Q: The target is the MJ1316 RNA cyclic group end recognition domain-containing protein from Methanocella: MVTPRDVLNRLKWKEGESIGEATVFYVHRGAPGDSKAISGADIVDLGGFCFELNTGTCIPYHRVYKITYRGRTVFERYKKRADERGI

The starting antibody Fv, numbered sequentially along each chain, is: VH: QVQLQQSGPRLVRPSQTLSLTCAISGDSVSNTRALWSWIRQSPSRGLEWLGRTNYSSKWSNDYAVSVKSRITVNPDTSRNQFTLQLNSVTPEDTALYYCARRPLNGDRSIIWGQGTLVTVSS VL: QSALTQPASVSGSPGQSITISCTGTSSDDDLILMLSWYQQHPDKAPKVLLYEFSKRPSGVSSRFSGSKSGNTASLTISGLQAEDQADYHCSSSSIDIPGVFGGGTKLTVL

In silico complex, binder last:
């Protein structure tokens, strides 16, 4: 199964691709629609179970429900409600 | 090599604004791979992150919910420094205040200023 | 709540090993994502001991080691020395709050 981590690592390291042209959608408690989106350009580190933003915040991969790249969806799965832990 | 030197008053009256400055040497406040933060420490609350500023294509700020209505952190690129302003202080704002540099790459070692003990009292 | 919990104090004798815990609450399973440990001597700024649970920066003694199990991180100090007497803080980034600190642990070397 392709994971969000696999997709982000591919976009970061594969020749001809750029993680900065991705948009990452994740579950965020309290945000409108319990969702936030960030640009892949804001990711500074891809860790084992979370990725770090230039704000110092880490986002767990299990919160990610969609990734788009150059306007196309490259990862998508069911988005759980924010009151359901462990997406 | 990177050093942070703090300055500012050590006594502030209740209801006034606490203002501190952090001068940077060995790095730039506009370095896209660093976050510039204020953290305070008191016996009752321990270490408490207050807010930060950083540059990544534009300037961004983020503040702790507990102080968000009263805090501003501003960069100053011409003097290579960043400031803390905390409005409407009370005695509960008495603390040891630190500025800090958090790197976003490399060995991730946080660099701290020397600390400034600020007392809020009449 | 979303706090990191540390014991208020621990003690040990020279040469022994001690462990300091840092636990996130079970209601915020993302609180313990990127955890660091800091040592702070009196009247000094904190100094990083470990980042990412167990990684040591250059210049930090291998007597300091770290681990994570579930929602608890642990700092272990082996071969305890008098100069290890200090306050120890854990810090983590949460998804909603960049930078959360534990309450701190005072280590007394007997």
């Amino acid at each position: 199964m392709v994971t969000p981590r696999d997709v982000l690592n591919r976009l970061k390291w594969k020749e001809g691709e750029s993680i900065g042209e991705a948009t990452v959608f994740y579950v965020h408690r309290g945000a409108p629609g319990d969702s936030k989106a960030i640009s892949g350009a804001d990711i500074v580190d891809l860790g084992g179970f979370c990725f770090e933003l230039n704000t110092g915040t880490c986002i767990p991969y299990h919160r990610v429900y969609k990734i788009t790249y150059r306007g196309r969806t490259v990862f998508e799965r069911y988005k759980k409600r924010a009151d359901e832990r462990g997406i | 090599q990177v050093q942070l030197q703090q300055s500012g008053p050590r006594l502030v009256r209740p209801s006034q604004t606490l203002s501190l400055t952090c001068a940077i040497s060995g790095d730039s406040v506009s370095n896209t791979r660093a976050l510039w933060s204020w953290i305070r420490q008191s016996p009752s609350r321990g270490l408490e992150w207050l807010g930060r500023t950083n540059y990544s294509s534009k300037w961004s700020n983020d503040y702790a919910v507990s102080v968000k209505s009263r805090i501003t952190v501003n960069p100053d690129t011409s003097r290579n420094q960043f400031t803390l302003q905390l409005n409407s202080v009370t005695p509960e704002d008495t603390a040891l205040y630190y500025c800090a540099r958090r790197p976003l790459n490399g060995d991730r070692s946080i660099i701290w200023g020397q600390g400034t003990l600020v007392t809020v009292s009449s | 709540q979303s706090a990191l919990t540390q014991p208020a104090s621990v003690s040990g004798s020279p040469g022994q090993s001690i462990t300091i815990s840092c636990t996130g609450t079970s209601s915020d399973d993302d609180l313990i994502l990127m955890l660091s440990w800091y040592q702070q001597h009196p009247d000094k700024a904190p100094k990083v001991l470990l980042y990412e649970f167990s990684k040591r920066p250059s210049g930090v003694s291998s007597r300091f080691s770290g681990s994570k199990s579930g929602n608890t991180a642990s700092l272990t100090i082996s071969g305890l020395q008098a100069e290890d007497q200090a306050d120890y803080h854990c810090s983590s980034s949460s998804i909603d709050i960049p930078g959360v600190f534990g309450g701190g642990t005072k280590l007394t070397v007997l």

A: Every structure and outcome here comes from prediction, and none from a binding measurement.

Q: Is the candidate with light-chain Asp29 to Ile predicted to bind less or more avidly than the starting design?

A: Less avidly, so the start remains the current lead. The replacement trades a negative charge in CDR-L1 for a branched hydrocarbon. Neither version can be placed reliably on the target, so contacts cannot explain the decline.

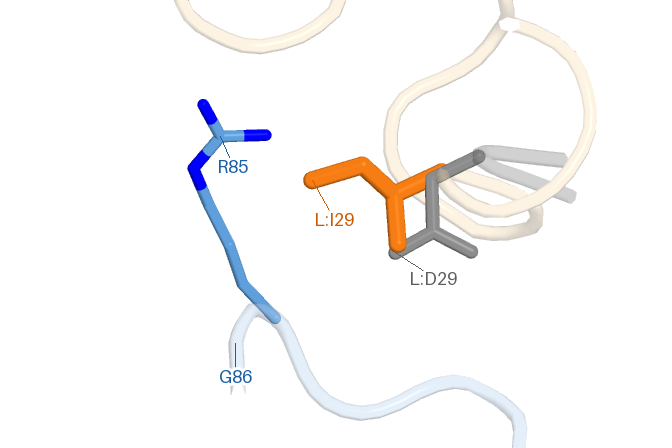
Light-chain Asp29 to Ile is shown with target Arg85 and Gly86, the old side chain in gray, the new in orange and target residues in blue. Only one of the repeated predictions is pictured each time, with dashes for its possible hydrogen bonds; a bond that most other predictions lack is treated as absent in the text.

Q: How does light-chain Ser94 to Tyr change predicted affinity?

A: It probably lowers it, and serine stays. A small CDR-L3 side chain becomes a large aromatic one, but the binding arrangement is uncertain both before and after, leaving the cause open.

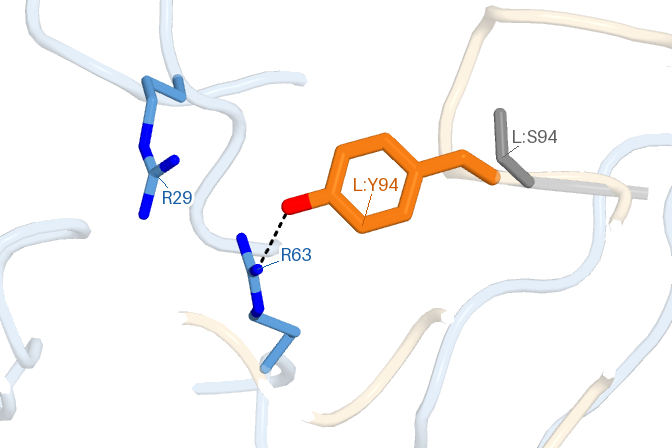
Light-chain Ser94 to Tyr is shown with target Arg29 and Arg63.

Q: Does heavy-chain Asn105 to Gly improve or worsen modelled binding?

A: It improves it greatly, and this candidate becomes the current lead. The antibody now takes a defined position, with the backbone of this CDR-H3 glycine hydrogen bonding to target Glu52. Having no side chain, glycine may let the loop bend or approach the target in a way that asparagine hinders.

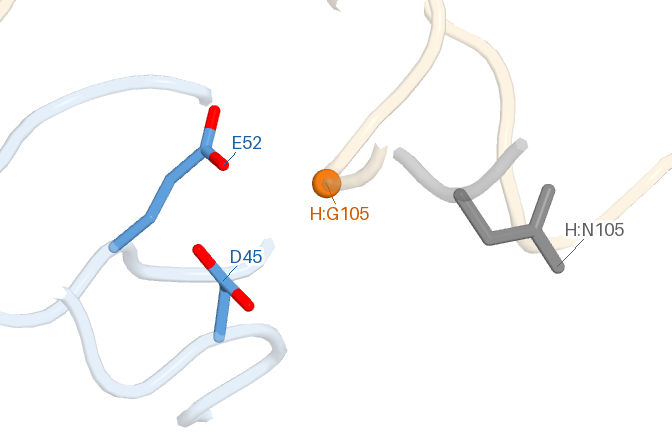
Heavy-chain Asn105 to Gly is shown with target Asp45 and Glu52.

Q: Can light-chain Phe53 to Leu be regarded as beneficial for engaging the target?

A: Yes, it is predicted to help, and it is carried forward. Both side chains, in CDR-L2, rest against target Phe49. Elsewhere, light-chain Leu33 gains contact with target Cys50, while heavy-chain Leu104 leaves target Val44, heavy-chain Arg108 loses its salt bridge to target Asp45, and light-chain Asp96 loses its hydrogen bond to target His28. The smaller leucine may let the interface settle differently, though this mixed exchange does not clearly explain the gain.

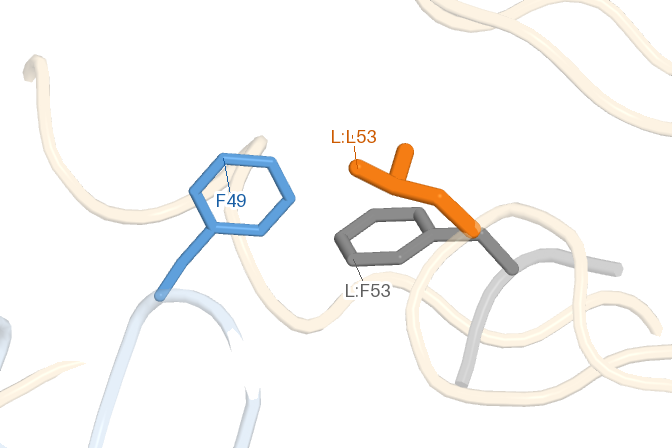
Light-chain Phe53 to Leu is shown with target Phe49.

Q: True or false: heavy-chain Leu104 to Trp would outperform the current lead.

A: False, it is expected to underperform badly. This CDR-H3 leucine lies against target Asn54, and with tryptophan the complex no longer has a reliable arrangement. The double ring may be too bulky for the space.

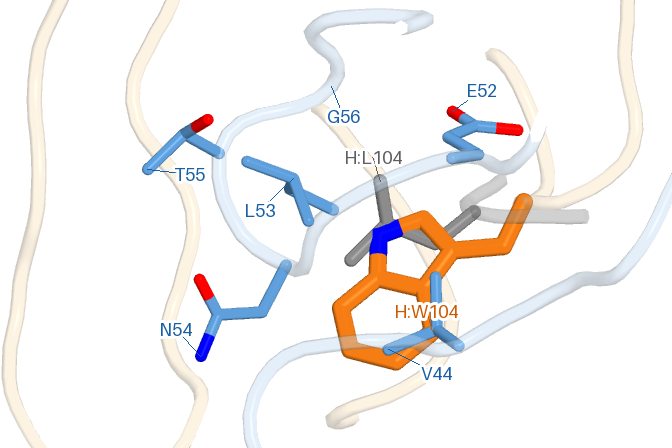
Heavy-chain Leu104 to Trp is shown with target Val44 and Glu52 through Gly56.

Q: Is heavy-chain Leu104 to Tyr predicted to be an improvement?

A: No, a long step backward, so leucine stays. Its contact with target Asn54 again gives way to an uncertain placement. That both aromatics fare so poorly suggests there is little room for a rigid ring.

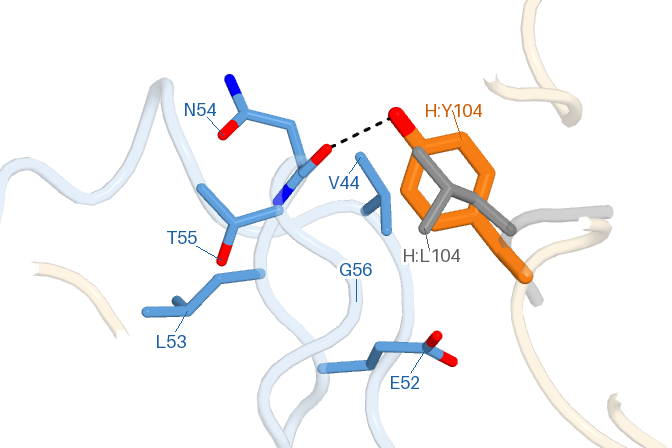
Heavy-chain Leu104 to Tyr is shown with target Val44 and Glu52 through Gly56.

Q: With heavy-chain Leu104 to Pro and light-chain Ser93 to Gly together, is modelled binding less or more avid?

A: Far less avid, and neither is kept. In the current lead, the leucine meets target Asn54 and the CDR-L3 serine just grazes target Gly56; the candidate has no dependable placement. Proline restricts a backbone and glycine loosens it, so either could disturb its loop.

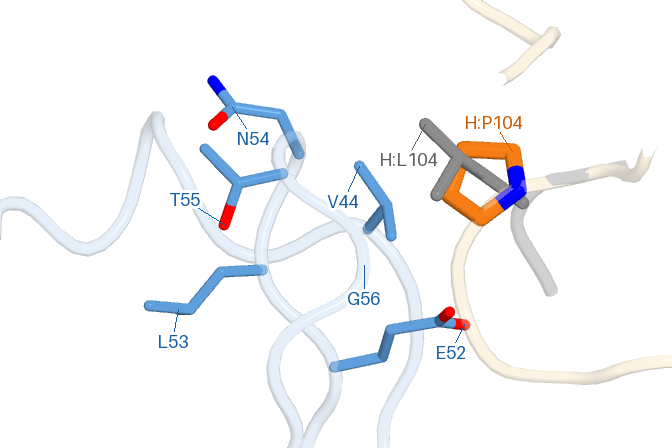
Heavy-chain Leu104 to Pro, laid onto the earlier design's pose, is shown with target Val44 and Glu52 through Gly56.

Q: What does light-chain Leu33 to Val do to predicted affinity?

A: It probably lowers it, and the current lead stands. From CDR-L1, leucine reaches a nonpolar patch formed by target Phe49, Cys50 and Pro60. Valine, shorter and branched closer to the backbone, only brushes Phe49, so it may lack the reach or shape needed.

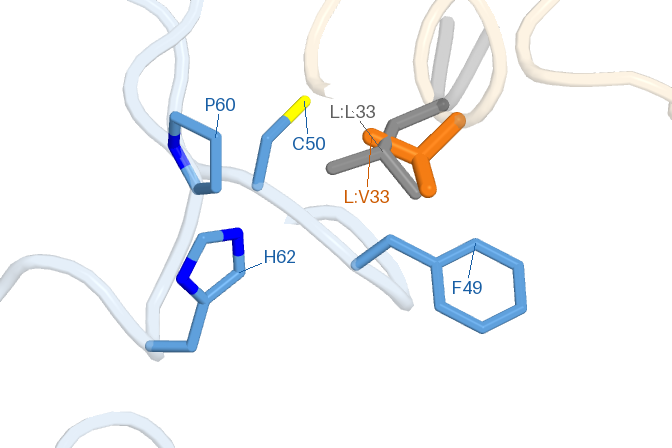
Light-chain Leu33 to Val is shown with target Phe49, Cys50, Pro60 and His62.

Q: Do heavy-chain Ser60 to Tyr and light-chain Asp96 to Tyr together improve or worsen binding?

A: They improve it in the prediction, and both enter the current lead. In CDR-H2, serine hardly reaches target Thr55, whereas tyrosine sits against it. In CDR-L3, aspartate only skims target His28 and Arg29. Tyrosine there packs against both and against target Arg63, and hydrogen bonds to Arg63 and the Arg29 backbone. A ring tipped with a hydroxyl plausibly suits these flat, polar side chains, but the credit belongs to the two replacements jointly.

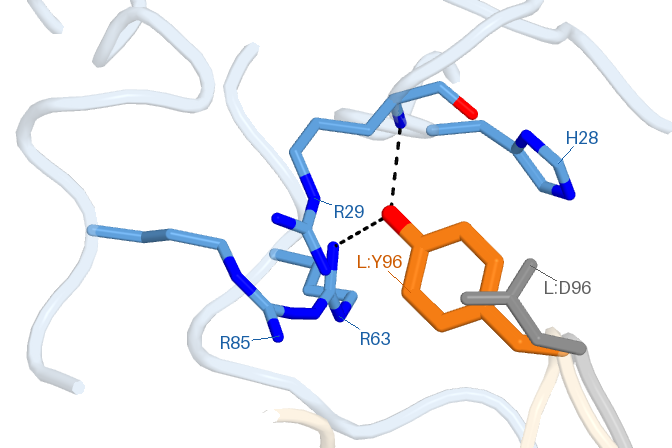
Light-chain Asp96 to Tyr is shown with target His28, Arg29, Arg63 and Arg85.

Q: Would light-chain Tyr96 to Trp be beneficial?

A: No, it is predicted to be highly detrimental, so tyrosine stays. Its packing and hydrogen bonds around target His28, Arg29 and Arg63 give way to a poorly defined complex. Tryptophan is larger and lacks the hydroxyl, but without a trustworthy structure the cause is unclear.

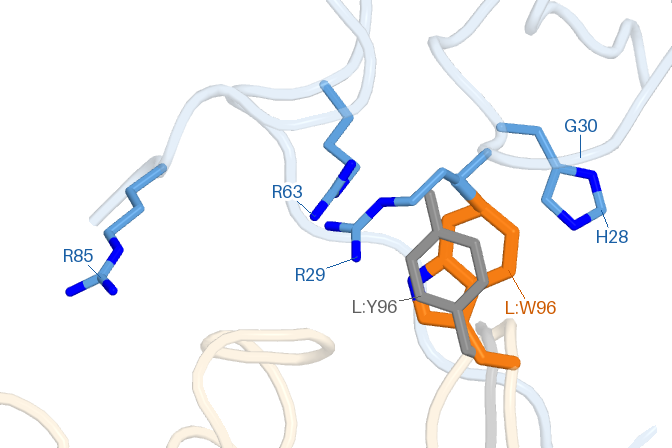
Light-chain Tyr96 to Trp is shown with target His28, Arg29, Gly30, Arg63 and Arg85.

Q: True or false: heavy-chain Gly105 to Asn would bind better than the current lead.

A: False, its computed binding is much worse, and glycine is retained. The backbone hydrogen bond to target Glu52 dwindles to a faint contact, and light-chain Leu33 comes away from target Cys50. This supports the idea that the asparagine side chain keeps CDR-H3 from seating closely.

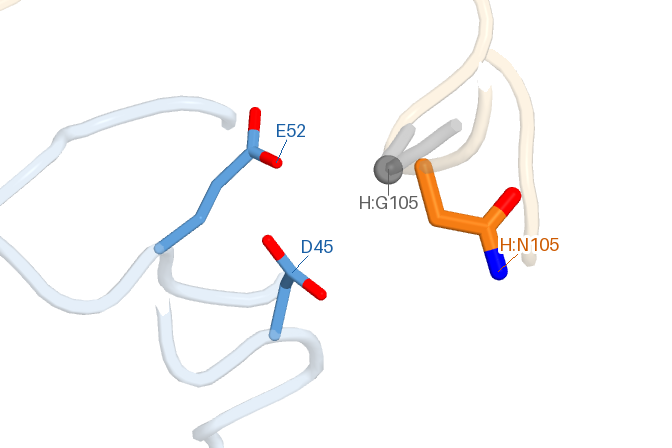
Heavy-chain Gly105 to Asn is shown with target Asp45 and Glu52.

Q: Is light-chain Leu33 to Asn expected to improve on the current lead?

A: No, they are roughly equal, and leucine stays. Here leucine contacts target Cys50 and Pro60, while asparagine leans on target Phe49 instead. Since valine does worse in an earlier background, a leucine-like shape may matter more than being nonpolar.

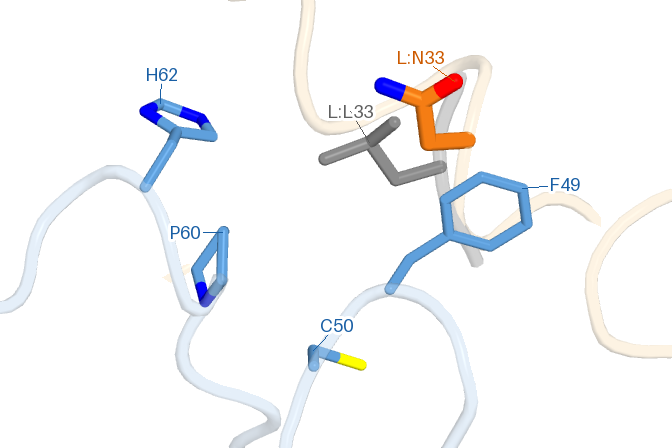
Light-chain Leu33 to Asn is shown with target Phe49, Cys50, Pro60 and His62.

Q: Would a candidate combining light-chain Asp28 to Ala and light-chain Tyr96 to Leu bind less or more avidly?

A: Much less avidly, by prediction, so both are dropped. The CDR-L1 aspartate has no consistent target contact, while the tyrosine engages target His28, Arg29 and Arg63. With both replaced, the antibody finds no convincing position. Losing the tyrosine is the likelier cause, though the aspartate could help shape its own loop.

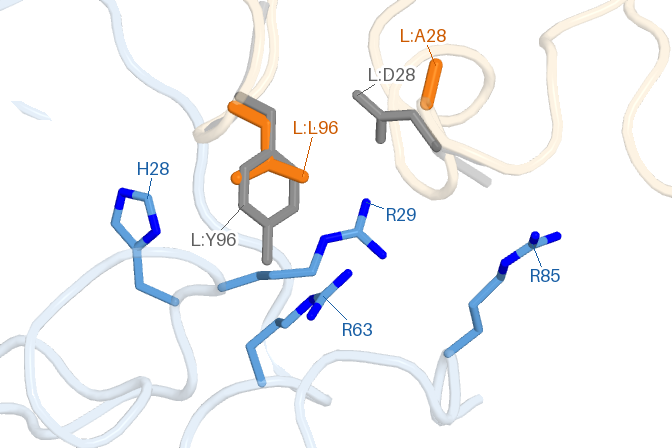
Light-chain Tyr96 to Leu and Asp28 to Ala are shown with target His28, Arg29, Arg63 and Arg85.

Q: How does pairing heavy-chain Tyr60 to Asn with light-chain Tyr96 to Trp change predicted affinity?

A: It probably leaves it unchanged, and both tyrosines stay. Asparagine still meets target Thr55. Tryptophan keeps the packing with target Arg29 and Arg63 and the bond to the Arg29 backbone, but loses the His28 contact and the Arg63 hydrogen bond. Heavy-chain Leu35 and Arg52 shift their packing from target Thr55 to Gly56, heavy-chain Leu104 reaches target Val44, and light-chain Ile95 leaves target Arg63. These shifts do not settle why tryptophan is tolerated here but not alone.

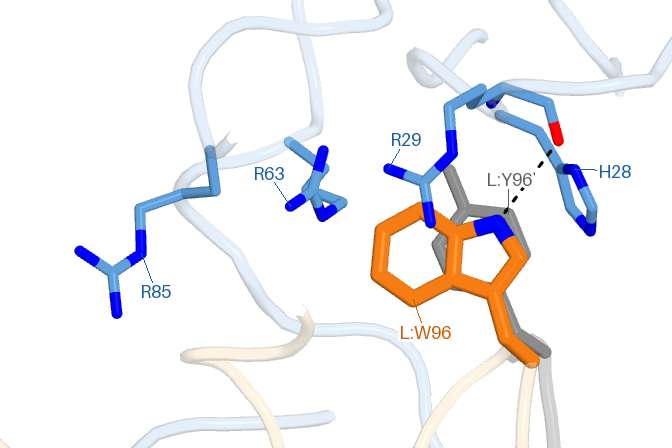
Light-chain Tyr96 to Trp is shown with target His28, Arg29, Arg63 and Arg85.

Q: Does heavy-chain Asn54 to Leu improve or worsen computed binding?

A: It worsens it, so asparagine stays. This CDR-H2 residue hydrogen bonds to the backbone of the target's own Asn54. Leucine's side chain cannot, and rests on target Thr55 instead. Heavy-chain Leu35 and Arg52 both lose hold of Thr55, including the arginine's hydrogen bond to its backbone. New packing elsewhere, such as light-chain Leu53 against target Phe49, apparently does not make up for the lost bonds.

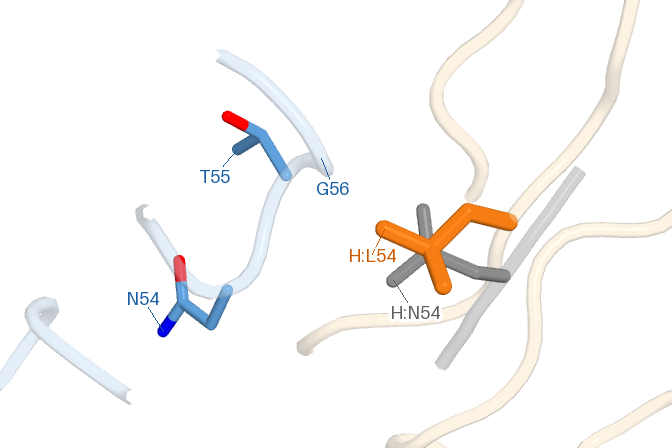
Heavy-chain Asn54 to Leu is shown with target Asn54, Thr55 and Gly56.

Q: Can heavy-chain Arg102 to Glu with light-chain Ile95 to Leu be considered beneficial?

A: No, the pair is modelled as strongly detrimental and is not kept. The CDR-H3 arginine forms a salt bridge with target Glu52, and the CDR-L3 isoleucine nestles among target Tyr26, His28, Ile59 and Arg63. The candidate cannot be placed reliably. Glutamate would be expected to repel Glu52, but leucine's different branching could also contribute.

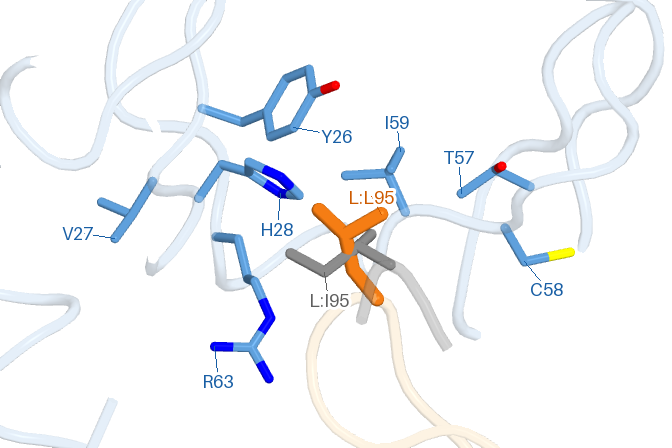
Light-chain Ile95 to Leu is shown with target residues including Tyr26, His28, Ile59 and Arg63.

Q: True or false: heavy-chain Leu104 to Thr would outperform the current lead.

A: False, the prediction is about a tie, and leucine remains. Threonine gives up the contact with target Asn54 and lightly touches target Val44 and Glu52, while heavy-chain Leu35 and Arg52 move their packing from target Thr55 to Gly56. Avoiding bulk here seems to matter more than leucine's particular contact.

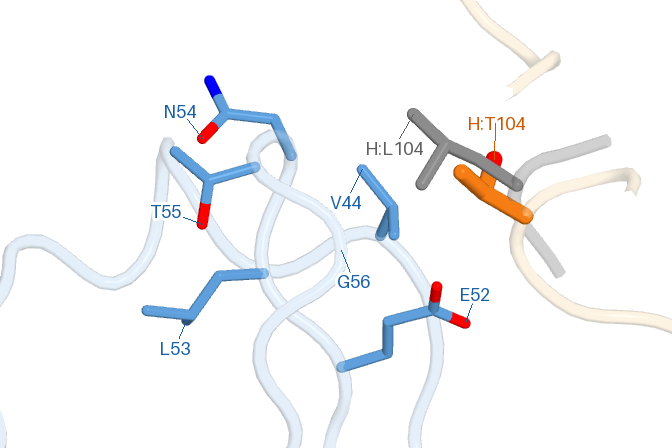
Heavy-chain Leu104 to Thr is shown with target Val44 and Glu52 through Gly56.

Q: Is heavy-chain Arg102 to His with light-chain Asp29 to Ile predicted to be an improvement?

A: No, a large step backward, and the current lead is unchanged. The arginine pairs with target Glu52 and the aspartate lies against target Ile87, whereas the candidate has no clear binding arrangement. Histidine, shorter and mostly uncharged, probably cannot maintain the salt bridge. However, the isoleucine replacement is unfavorable by itself in the starting design, so it may share the blame.

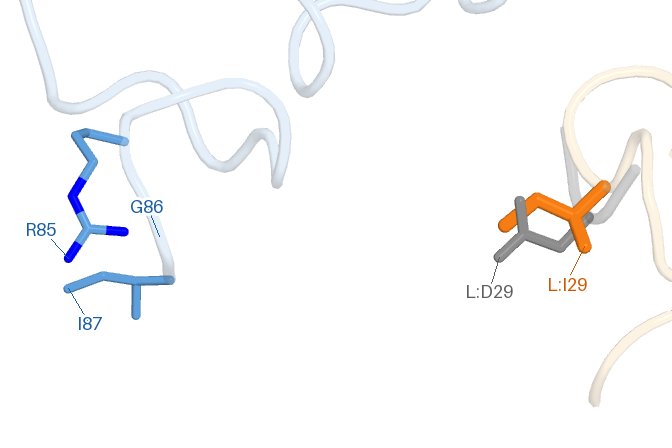
Light-chain Asp29 to Ile is shown with target Arg85, Gly86 and Ile87.

Q: Which design is best overall?

A: The one carrying heavy-chain Ser60 to Tyr and Asn105 to Gly, with light-chain Phe53 to Leu and Asp96 to Tyr. Its modelled interface is well defined, and it is predicted to bind far better than the start. Its sequence is: VH: QVQLQQSGPRLVRPSQTLSLTCAISGDSVSNTRALWSWIRQSPSRGLEWLGRTNYSSKWYNDYAVSVKSRITVNPDTSRNQFTLQLNSVTPEDTALYYCARRPLGGDRSIIWGQGTLVTVSS VL: QSALTQPASVSGSPGQSITISCTGTSSDDDLILMLSWYQQHPDKAPKVLLYELSKRPSGVSSRFSGSKSGNTASLTISGLQAEDQADYHCSSSSIYIPGVFGGGTKLTVL

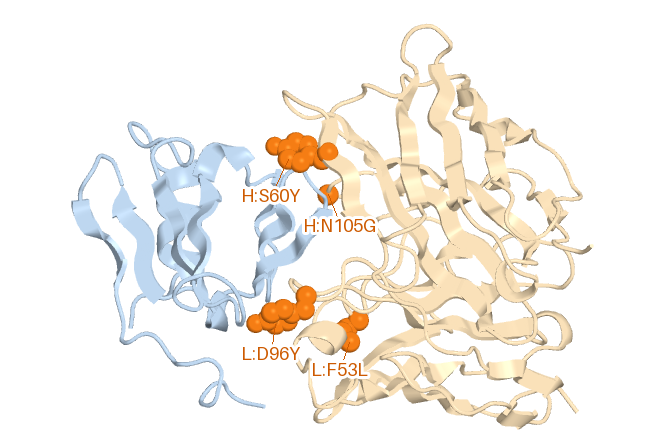
The whole final complex is shown with the target pale blue, the antibody pale orange and the side chains that differ from the start as orange spheres.

Q: What does this target want from a binder?

A: The predictions favor positive charge and a close backbone approach at target Glu52, supplied by heavy-chain Arg102, Arg108 and Gly105. The glycine has the clearest individual support. Around target Asn54 and Thr55, they favor hydrogen bonding, from heavy-chain Arg52, Asn54 and Ser56, with heavy-chain Leu35 and Tyr60 packing alongside.

At target His28, Arg29 and Arg63, they favor an aromatic able to hydrogen bond, most dependably light-chain Tyr96, beside the nonpolar light-chain Ile95. Light-chain Leu33 and Met34 cover the area around target Cys50, and light-chain Asp30 pairs with target Arg63, though the roles of Met34 and Asp30 rest on modelled contacts alone. Leucine is preferred to phenylalanine at light-chain 53, while asparagine at light-chain 33 and threonine at heavy-chain 104 are tolerated.

The predictions argue against large aromatics at heavy-chain 104, asparagine at heavy-chain 105, leucine at heavy-chain 54 and valine at light-chain 33, and, in the starting design, isoleucine at light-chain 29 and tyrosine at light-chain 94. Removing the positive charge at heavy-chain 102 also looks risky, although that evidence comes only from paired replacements.